Side-chain changes in a minibinder against prephenate dehydrogenase

The starting design was a helical minibinder of 91 residues that lay with its third and fourth helices against a mostly helical face of prephenate dehydrogenase from Pseudomonadota. All structures and binding outcomes here were computed, and none came from measurement.

Target sequence: MHDSVIDRLNDTLKELYHQAIDADKKLAALRAKGQAKFSAVLREDSDFITHADHFMPYVAELAEELELLSSSSEAEYQALLTRMVHKIQLLATTLGQFMRLD

Starting design: PSEEFRRFERLVEKGGELMELLLREEGYFEEARRRGELSPAARRFNAAIKFIADNRRPARLVLDIFRSFSEEEREEIFRDVMRVIERARAQ

Here is the predicted structure of the unmutated complex.
């Protein structure tokens, strides 16, 4: 039973949703001023399948993975968890760095 | 965009209605996912909406989530969601 790990991931994703909403609003403002012209907010060689110019689609990918983790077999669980943690760390770091830009 | 797509956009703006619909028809969405009938965007949109519902987040976030996808992805979401809903109604 992995309920406590799932609960912690759920809490983390709640925070990422808030950060992504704020970050996507900042992106929209920068783009209206012609100051953000990149096609993707994370590098193409990340573990994310998503390749998007907003942060929220990456959080949506993690939401899908949380569902998969919750229903995973014991054999699948550890590998999926490890990938999710790395992806969360990357996204959280990128969001933090982005939100500190003036 | 088609008139049906614009109607779907208005449903998205009324986020609570779409959220309730996705939750009510969850079994049909899971079956479509298993059959490979949902685009990646549609799978992730559905999962994100279920997540905000499960965590009692504001239904207005449905619009924010939808608008964050590309124009092509929004069309895919519309197509796949409506196909599942129409299948559910035919039962």
């Amino acid at each position: 039973m992995h309920d406590s790990v799932i609960d912690r991931l759920n809490d983390t994703l709640k925070e990422l949703y808030h950060q992504a909403i704020d970050a996507d609003k900042k992106l929209a403002a920068l783009r209206a001023k012609g100051q953000a012209k990149f096609s993707a907010v994370l590098r193409e060689d990340s573990d994310f399948i998503t390749h998007a110019d907003h942060f929220m689609p990456y959080v949506a990918e993690l939401a899908e993975e949380l569902e998969l983790l919750s229903s995973s077999s014991e054999a699948e669980y550890q590998a999926l968890l490890t990938r999710m943690v790395h992806k969360i760390q990357l996204l959280a770091t990128t969001l933090g760095q982005f939100m500190r830009l003036d | 965009p088609s008139e049906e797509f614009r109607r779907f956009e208005r449903l998205v703006e009324k986020g609570g209605e779409l959220m309730e619909l996705l939750l009510r028809e969850e079994g049909y969405f899971e079956e479509a996912r298993r059959r490979g009938e949902l685009s990646p965007a549609a799978r992730r949109f559905n999962a994100a909406i279920k997540f905000i519902a499960d965590n009692r987040r504001p239904a207005r976030l449905v619009l924010d989530i939808f608008r964050s996808f590309s124009e092509e992805e929004r069309e895919e979401i519309f197509r796949d969601v409506m196909r599942v809903i129409e299948r559910a109604r035919a039962q």

On the binder's helix 3, R43 and R44 formed salt bridges with target E64, and K50 with target E67. Binder A47 and A48 sat against the same target helix, while F51, I52 and N55 met the target stretch from N10 to Y17. Helix 4 and its flanking loops covered target H18, I21, H54, M56 and P57. Each candidate was made from the working design, the best so far, and compared with it.

The first candidate carried R44->A in helix 3. Besides its salt bridge, the arginine had packed against target I49, A60, E61 and E64. Predicted engagement of the target waned sharply, and the change was dropped. No reliable pose emerged, suggesting that the starting interface depended on the arginine's reach or charge.

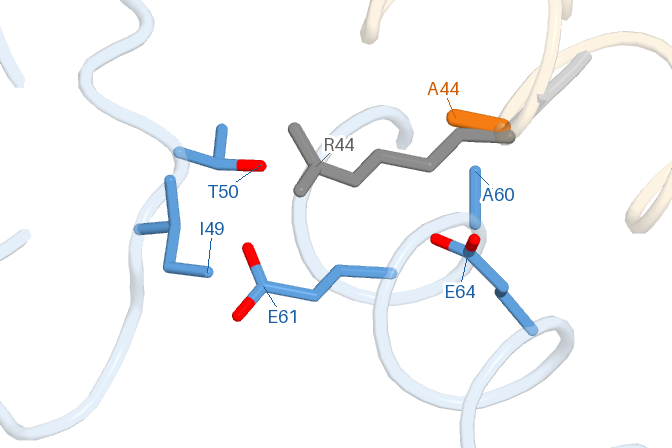
R44->A overlaid on the earlier pose, with the old side chain gray, the new one orange, and target I49, T50, A60, E61 and E64 blue. These views use one predicted model apiece and draw its polar contacts as dashes; the text goes by what most predictions agree on, which may be fewer bonds.

E76->A removed a helix 5 charge that had no lasting contact with the target. This variant was expected to bind more strongly than the working design, and replaced it. The alanine made no steady contact either, so the interface did not explain the gain.

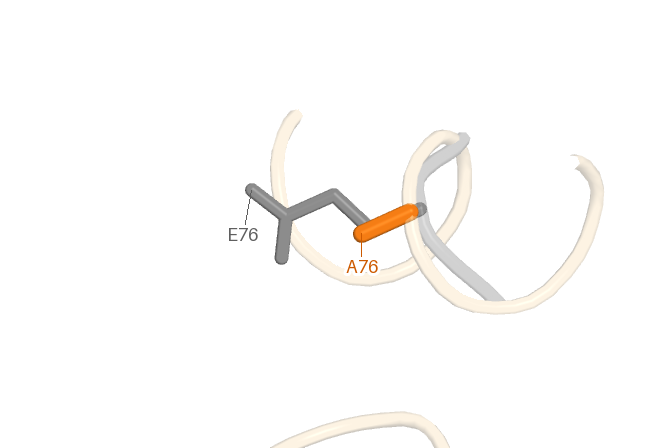
E76->A, with no target residue near enough to draw.

L23->A shortened a helix 2 side chain that also lay off the interface. Once it was in the sequence, predicted affinity was higher, and it was kept alongside A76. No new contact at this position accounted for the result.

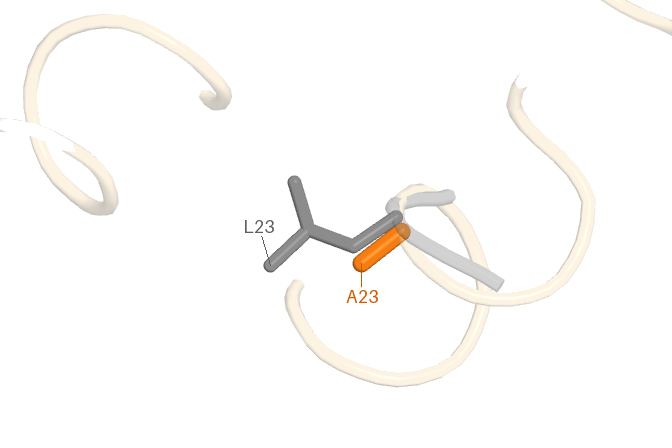
L23->A, with no target residue in range.

A47->M and A48->F enlarged neighboring residues in helix 3. Binder A47 had rested on target A63 and E64, and A48 on target A60, with a backbone hydrogen bond to target Y17. In a word, the prediction was worse, and by a wide margin, so both alanines stayed. The binder could not be placed with confidence. Crowding between the helices was a plausible cause, though neither change could be blamed alone.

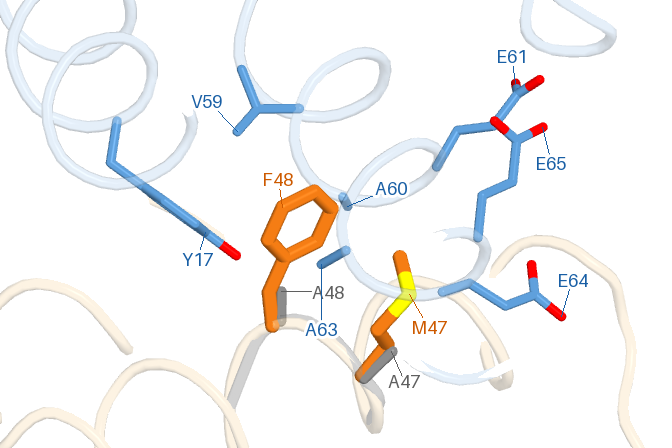
A47->M and A48->F overlaid on the earlier pose, near target Y17, A60, A63 and E64.

The next candidate combined R33->A in helix 2 with R43->Q and R44->Y in helix 3. Binder R33 had grazed target L68, while the other arginines paired with target E64 and R44 also packed around target A60. Given these changes, modelled binding dropped steeply, and none was kept. There was no dependable pose, possibly because neutral side chains could not replace the salt bridges to that acidic patch.

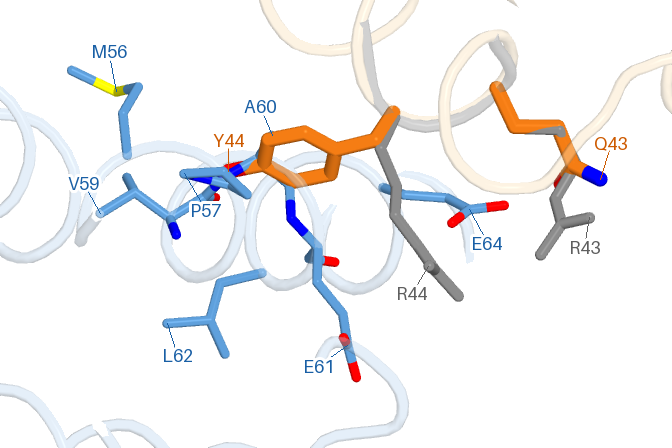
R43->Q and R44->Y overlaid on the earlier pose, near target P57, A60, E61 and E64.

E31->A replaced a helix 2 glutamate that had no steady partner on the target. On evaluation, this binder was predicted to bind more weakly than the working design, so E31 stayed. The alanine was likewise out of contact, leaving the loss unexplained.

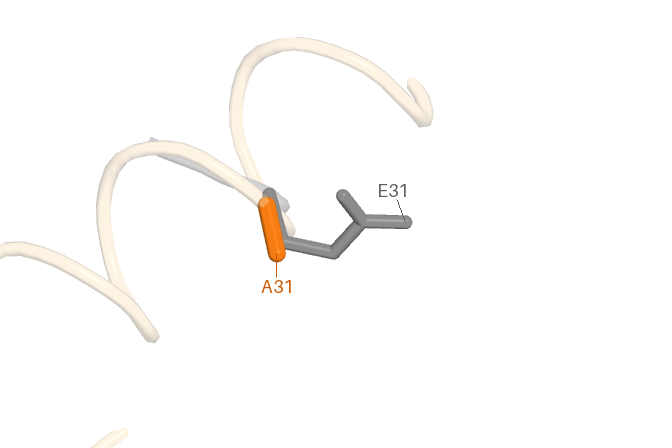
E31->A, with no target residue close enough to show.

I65->L altered a helix 4 residue that had packed against target Y17 and M56. Computed engagement of the target intensified, and the leucine was carried forward. It kept M56 but no longer touched Y17, so the gain may have come from a better-fitting shape or from leucine's greater preference for helices.

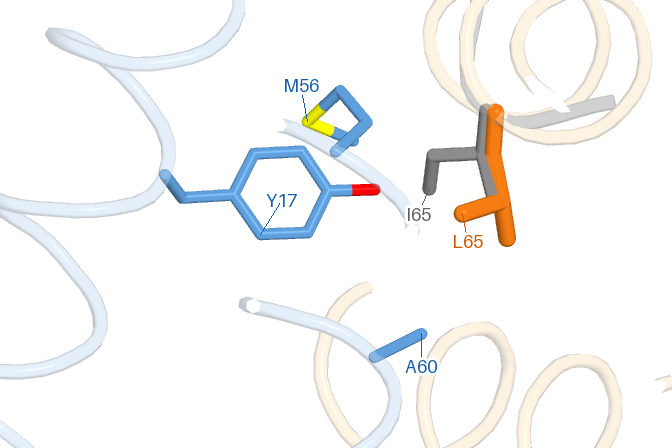
I65->L beside target Y17, M56 and A60.

L65->E put a carboxylate where that leucine had met target M56. The variant was expected to show far weaker binding than the working design and was set aside. It found no convincing pose, probably because covering a nonpolar patch with a charge costs hydration and returns little packing.

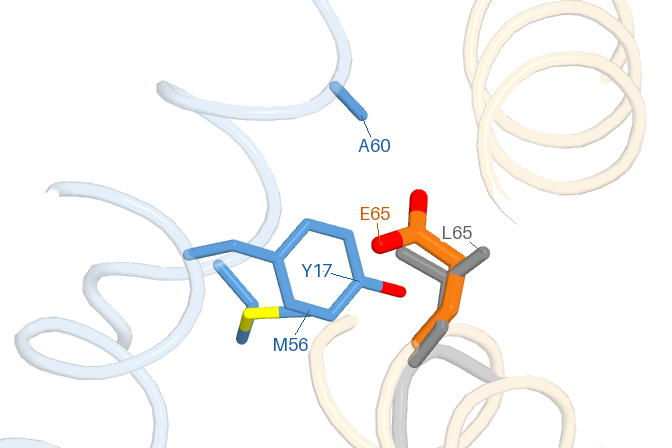
L65->E overlaid on the earlier pose, with target Y17, M56 and A60.

R43->Y exchanged a helix 3 arginine, salt-bridged to target E64, for an aromatic ring. With it in the sequence, predicted affinity was much lower, and R43 was retained. The pose became uncertain. Made alone, this change suggested that a flexible, positive side chain mattered opposite the target glutamate.

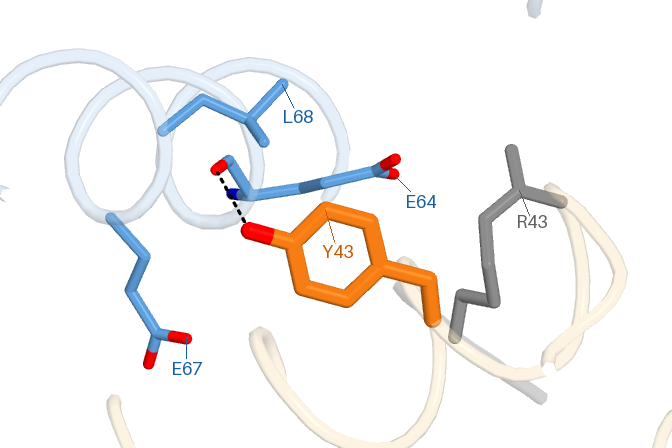
R43->Y beside target E64, E67 and L68.

A47->N introduced an amide where the helix 3 alanine had fitted against target A63 and E64. The predicted verdict was much worse, and the alanine stayed. No trustworthy placement resulted. Asparagine is larger, more polar and less suited to a helix, and any of these could have disturbed such a close approach.

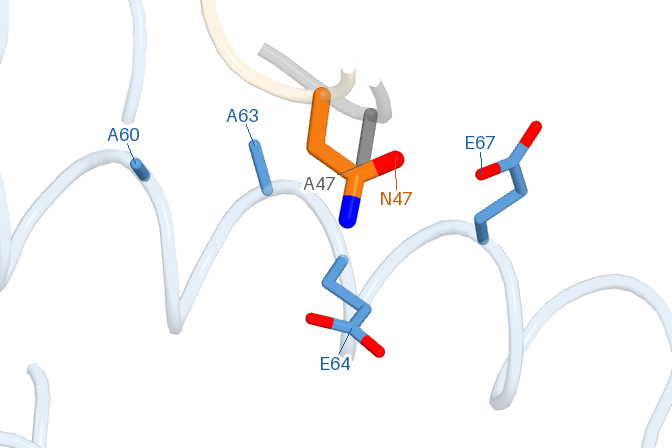
A47->N among target A60, A63, E64 and E67.

D54->R in helix 3 came with L61->F in helix 4. The aspartate had made no regular contact, and the leucine had lain on target Y17 and I21. Modelled binding rose, and both changes entered the working design. Binder R54 only brushed target N10, while F61 kept the leucine's partners and added target H18. The broader ring offered a likely explanation, but its effect was not separated from the charge reversal.

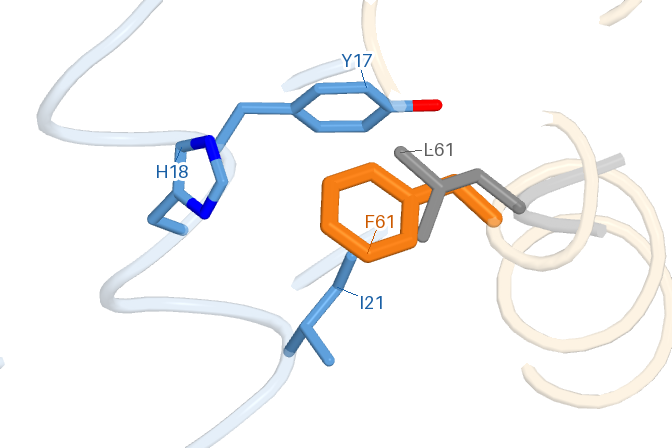
L61->F against target Y17, H18 and I21.

Another candidate paired A47->N with N55->Q, both in helix 3. Binder A47 had touched target A63 and E64, while N55 had hydrogen-bonded to target N10 and leaned on K14. When evaluated, this binder was predicted to bind far more weakly, and it was discarded. It had no reliable pose. A47->N had already done as much alone, so little could be learned about the glutamine.

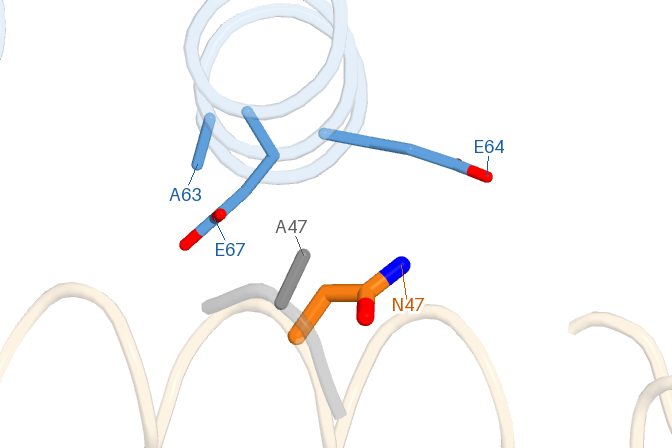
A47->N beside target A63, E64 and E67.

A23->L restored the original helix 2 leucine in place of an alanine that lay clear of the target. Predicted engagement persisted about unchanged, and A23 remained. The leucine again made no steady contact. The earlier advantage of alanine may therefore have depended on the surrounding sequence, or on variation between predictions.

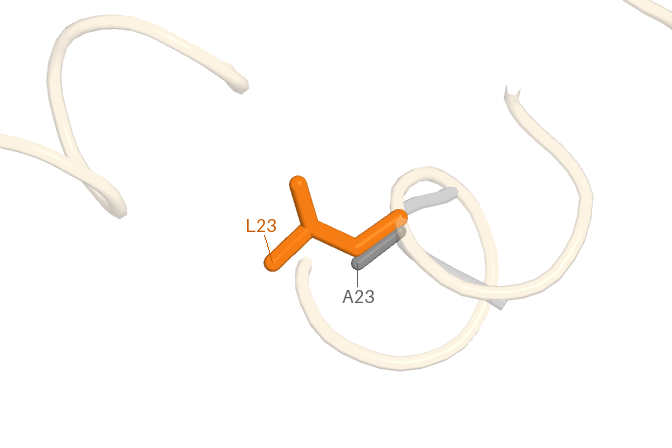
A23->L, with no target residue within drawing distance.

R43->H, F51->L and I52->V were made together in helix 3. The arginine had packed and paired with target E64, the phenylalanine had spanned target N10, L13, K14 and Y17, and the isoleucine had also met Y17. The variant was expected to bind much more weakly than the working design and was not kept. Its placement was unresolved. Histidine is mostly uncharged and the other replacements were smaller, so lost charge, lost packing or both could have been responsible.

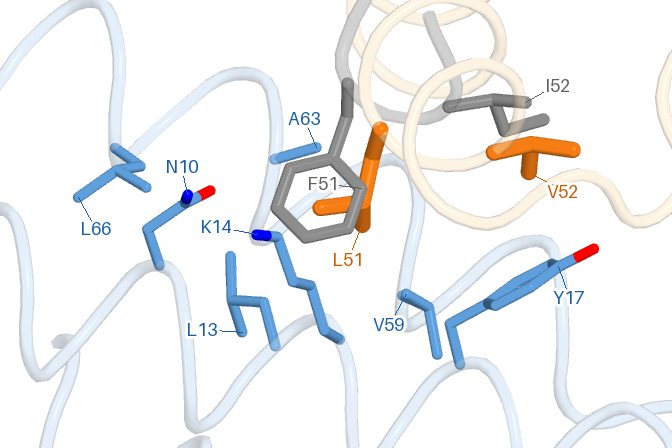
F51->L and I52->V near target N10, L13, K14, Y17 and L66.

F51->Y added a hydroxyl to the ring lying across target N10, L13, K14 and Y17. Once it was present, computed affinity was lower, so the phenylalanine stayed. The tyrosine preserved that packing and added hydrogen bonds to the backbone of target N10 and K14. Those bonds perhaps failed to repay the cost of taking the hydroxyl out of water.

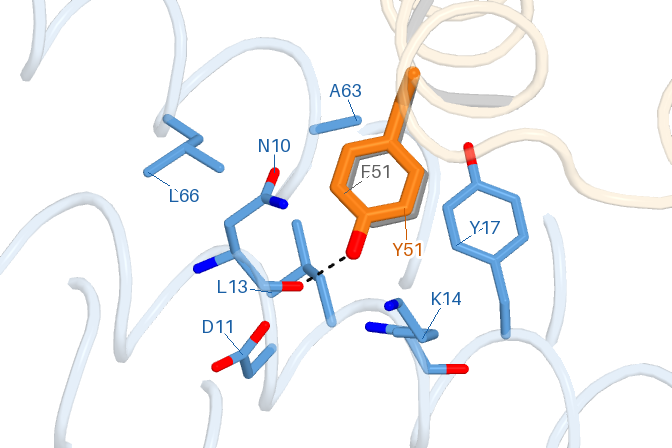
F51->Y among target N10, L13, K14 and Y17.

R44->A in helix 3 was then combined with the loop changes R57->M and F69->Y. Binder R44 had packed against target A60, E61 and E64 and salt-bridged to the last, R57 had skimmed target K14 and H18, and F69 had rested on target P57. In a word, the prediction was better, and all three were adopted.

Binder A44 touched only target A60, M57 settled against target K14 and Y17, and Y69 stayed on target P57. Elsewhere, binder P40 gained contact with target I49, F51 with target L66, and L65 with target A60. Methionine may have helped by offering nonpolar surface in place of a positive charge beside the target lysine, and the added contacts suggested a slight reseating. R44->A had been very damaging alone in the starting design, so its effect apparently depended on these companions or on earlier changes.

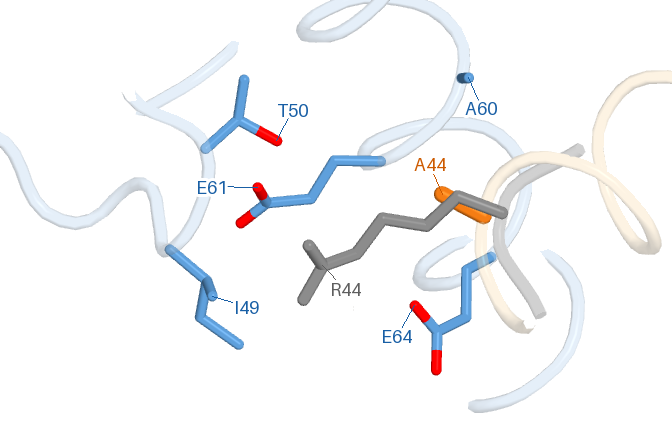
R44->A with target I49, T50, A60, E61 and E64.

R43->K and A48->M followed in helix 3. The arginine had packed and paired with target E64, and the alanine had sat on target A60 with a backbone hydrogen bond to target Y17. Given this pair, predicted binding stayed about level, and neither was carried forward. The lysine scarcely reached E64, while the methionine contacted target Y17, V59, A60 and A63. Binder F51 and I52 lost target Y17, and L65 lost target A60. In exchange, binder F51 gained target A63, D64 gained target M56, and F61 made a backbone hydrogen bond to target Y17. The gains and losses seemed to cancel.

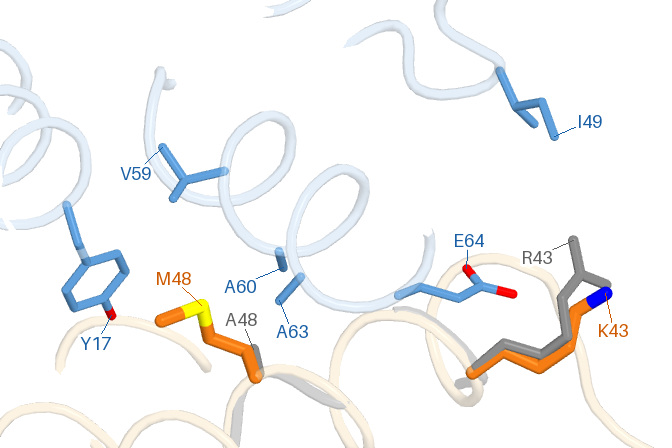
R43->K and A48->M near target Y17, V59, A60, A63 and E64.

A76->E returned glutamate to helix 5, where the alanine had no persistent target contact. On evaluation, this binder was predicted to bind about as strongly as the working design, which kept A76. The glutamate also stayed off the interface, and the earlier benefit of alanine was not reproduced in this background.

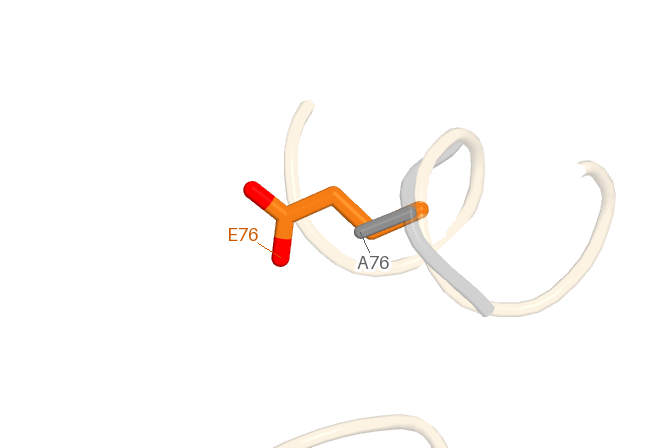
A76->E, with no target residue near enough to appear.

The best design overall was the one formed when R44->A, R57->M and F69->Y joined L23->A, D54->R, L61->F, I65->L and E76->A. It was predicted to bind far better than the starting design, with a confidently modelled interface.

Final design: PSEEFRRFERLVEKGGELMELLAREEGYFEEARRRGELSPAARAFNAAIKFIARNRMPARFVLDLFRSYSEEEREAIFRDVMRVIERARAQ

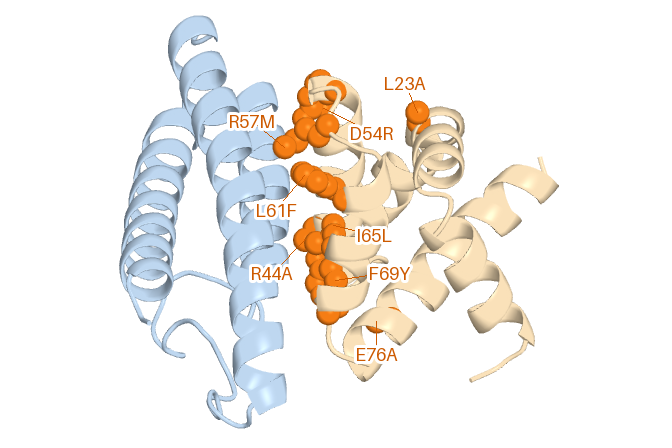
The whole final complex, with the target pale blue, the binder pale orange and side chains that differ from the start as orange spheres.

Against this target, the predictions favored nonpolar packing from helices 3 and 4, bordered by positive charge. Around target Y17, that meant phenylalanine at binder position 51, supported by I52, M57 and F61, although those three were only ever changed in combination. Leucine was preferred at binder position 65, over target M56 and A60, and an aromatic ring at 69 covered target P57. Binder R43 and K50 answered target E64 and E67, and binder N55 and S68 supplied hydrogen bonds to target N10 and H54, though K50 and S68 were never varied. Binder position 47 did best as alanine, whereas 48 also accepted methionine alongside lysine at 43.

The predictions argued against neutral replacements at binder position 43, larger residues at 47, a hydroxyl on the ring at 51, a negative charge at 65 and, for no visible reason, alanine at 31. They favored giving up the arginine at 44 only in a design whose packing had also grown elsewhere along the interface.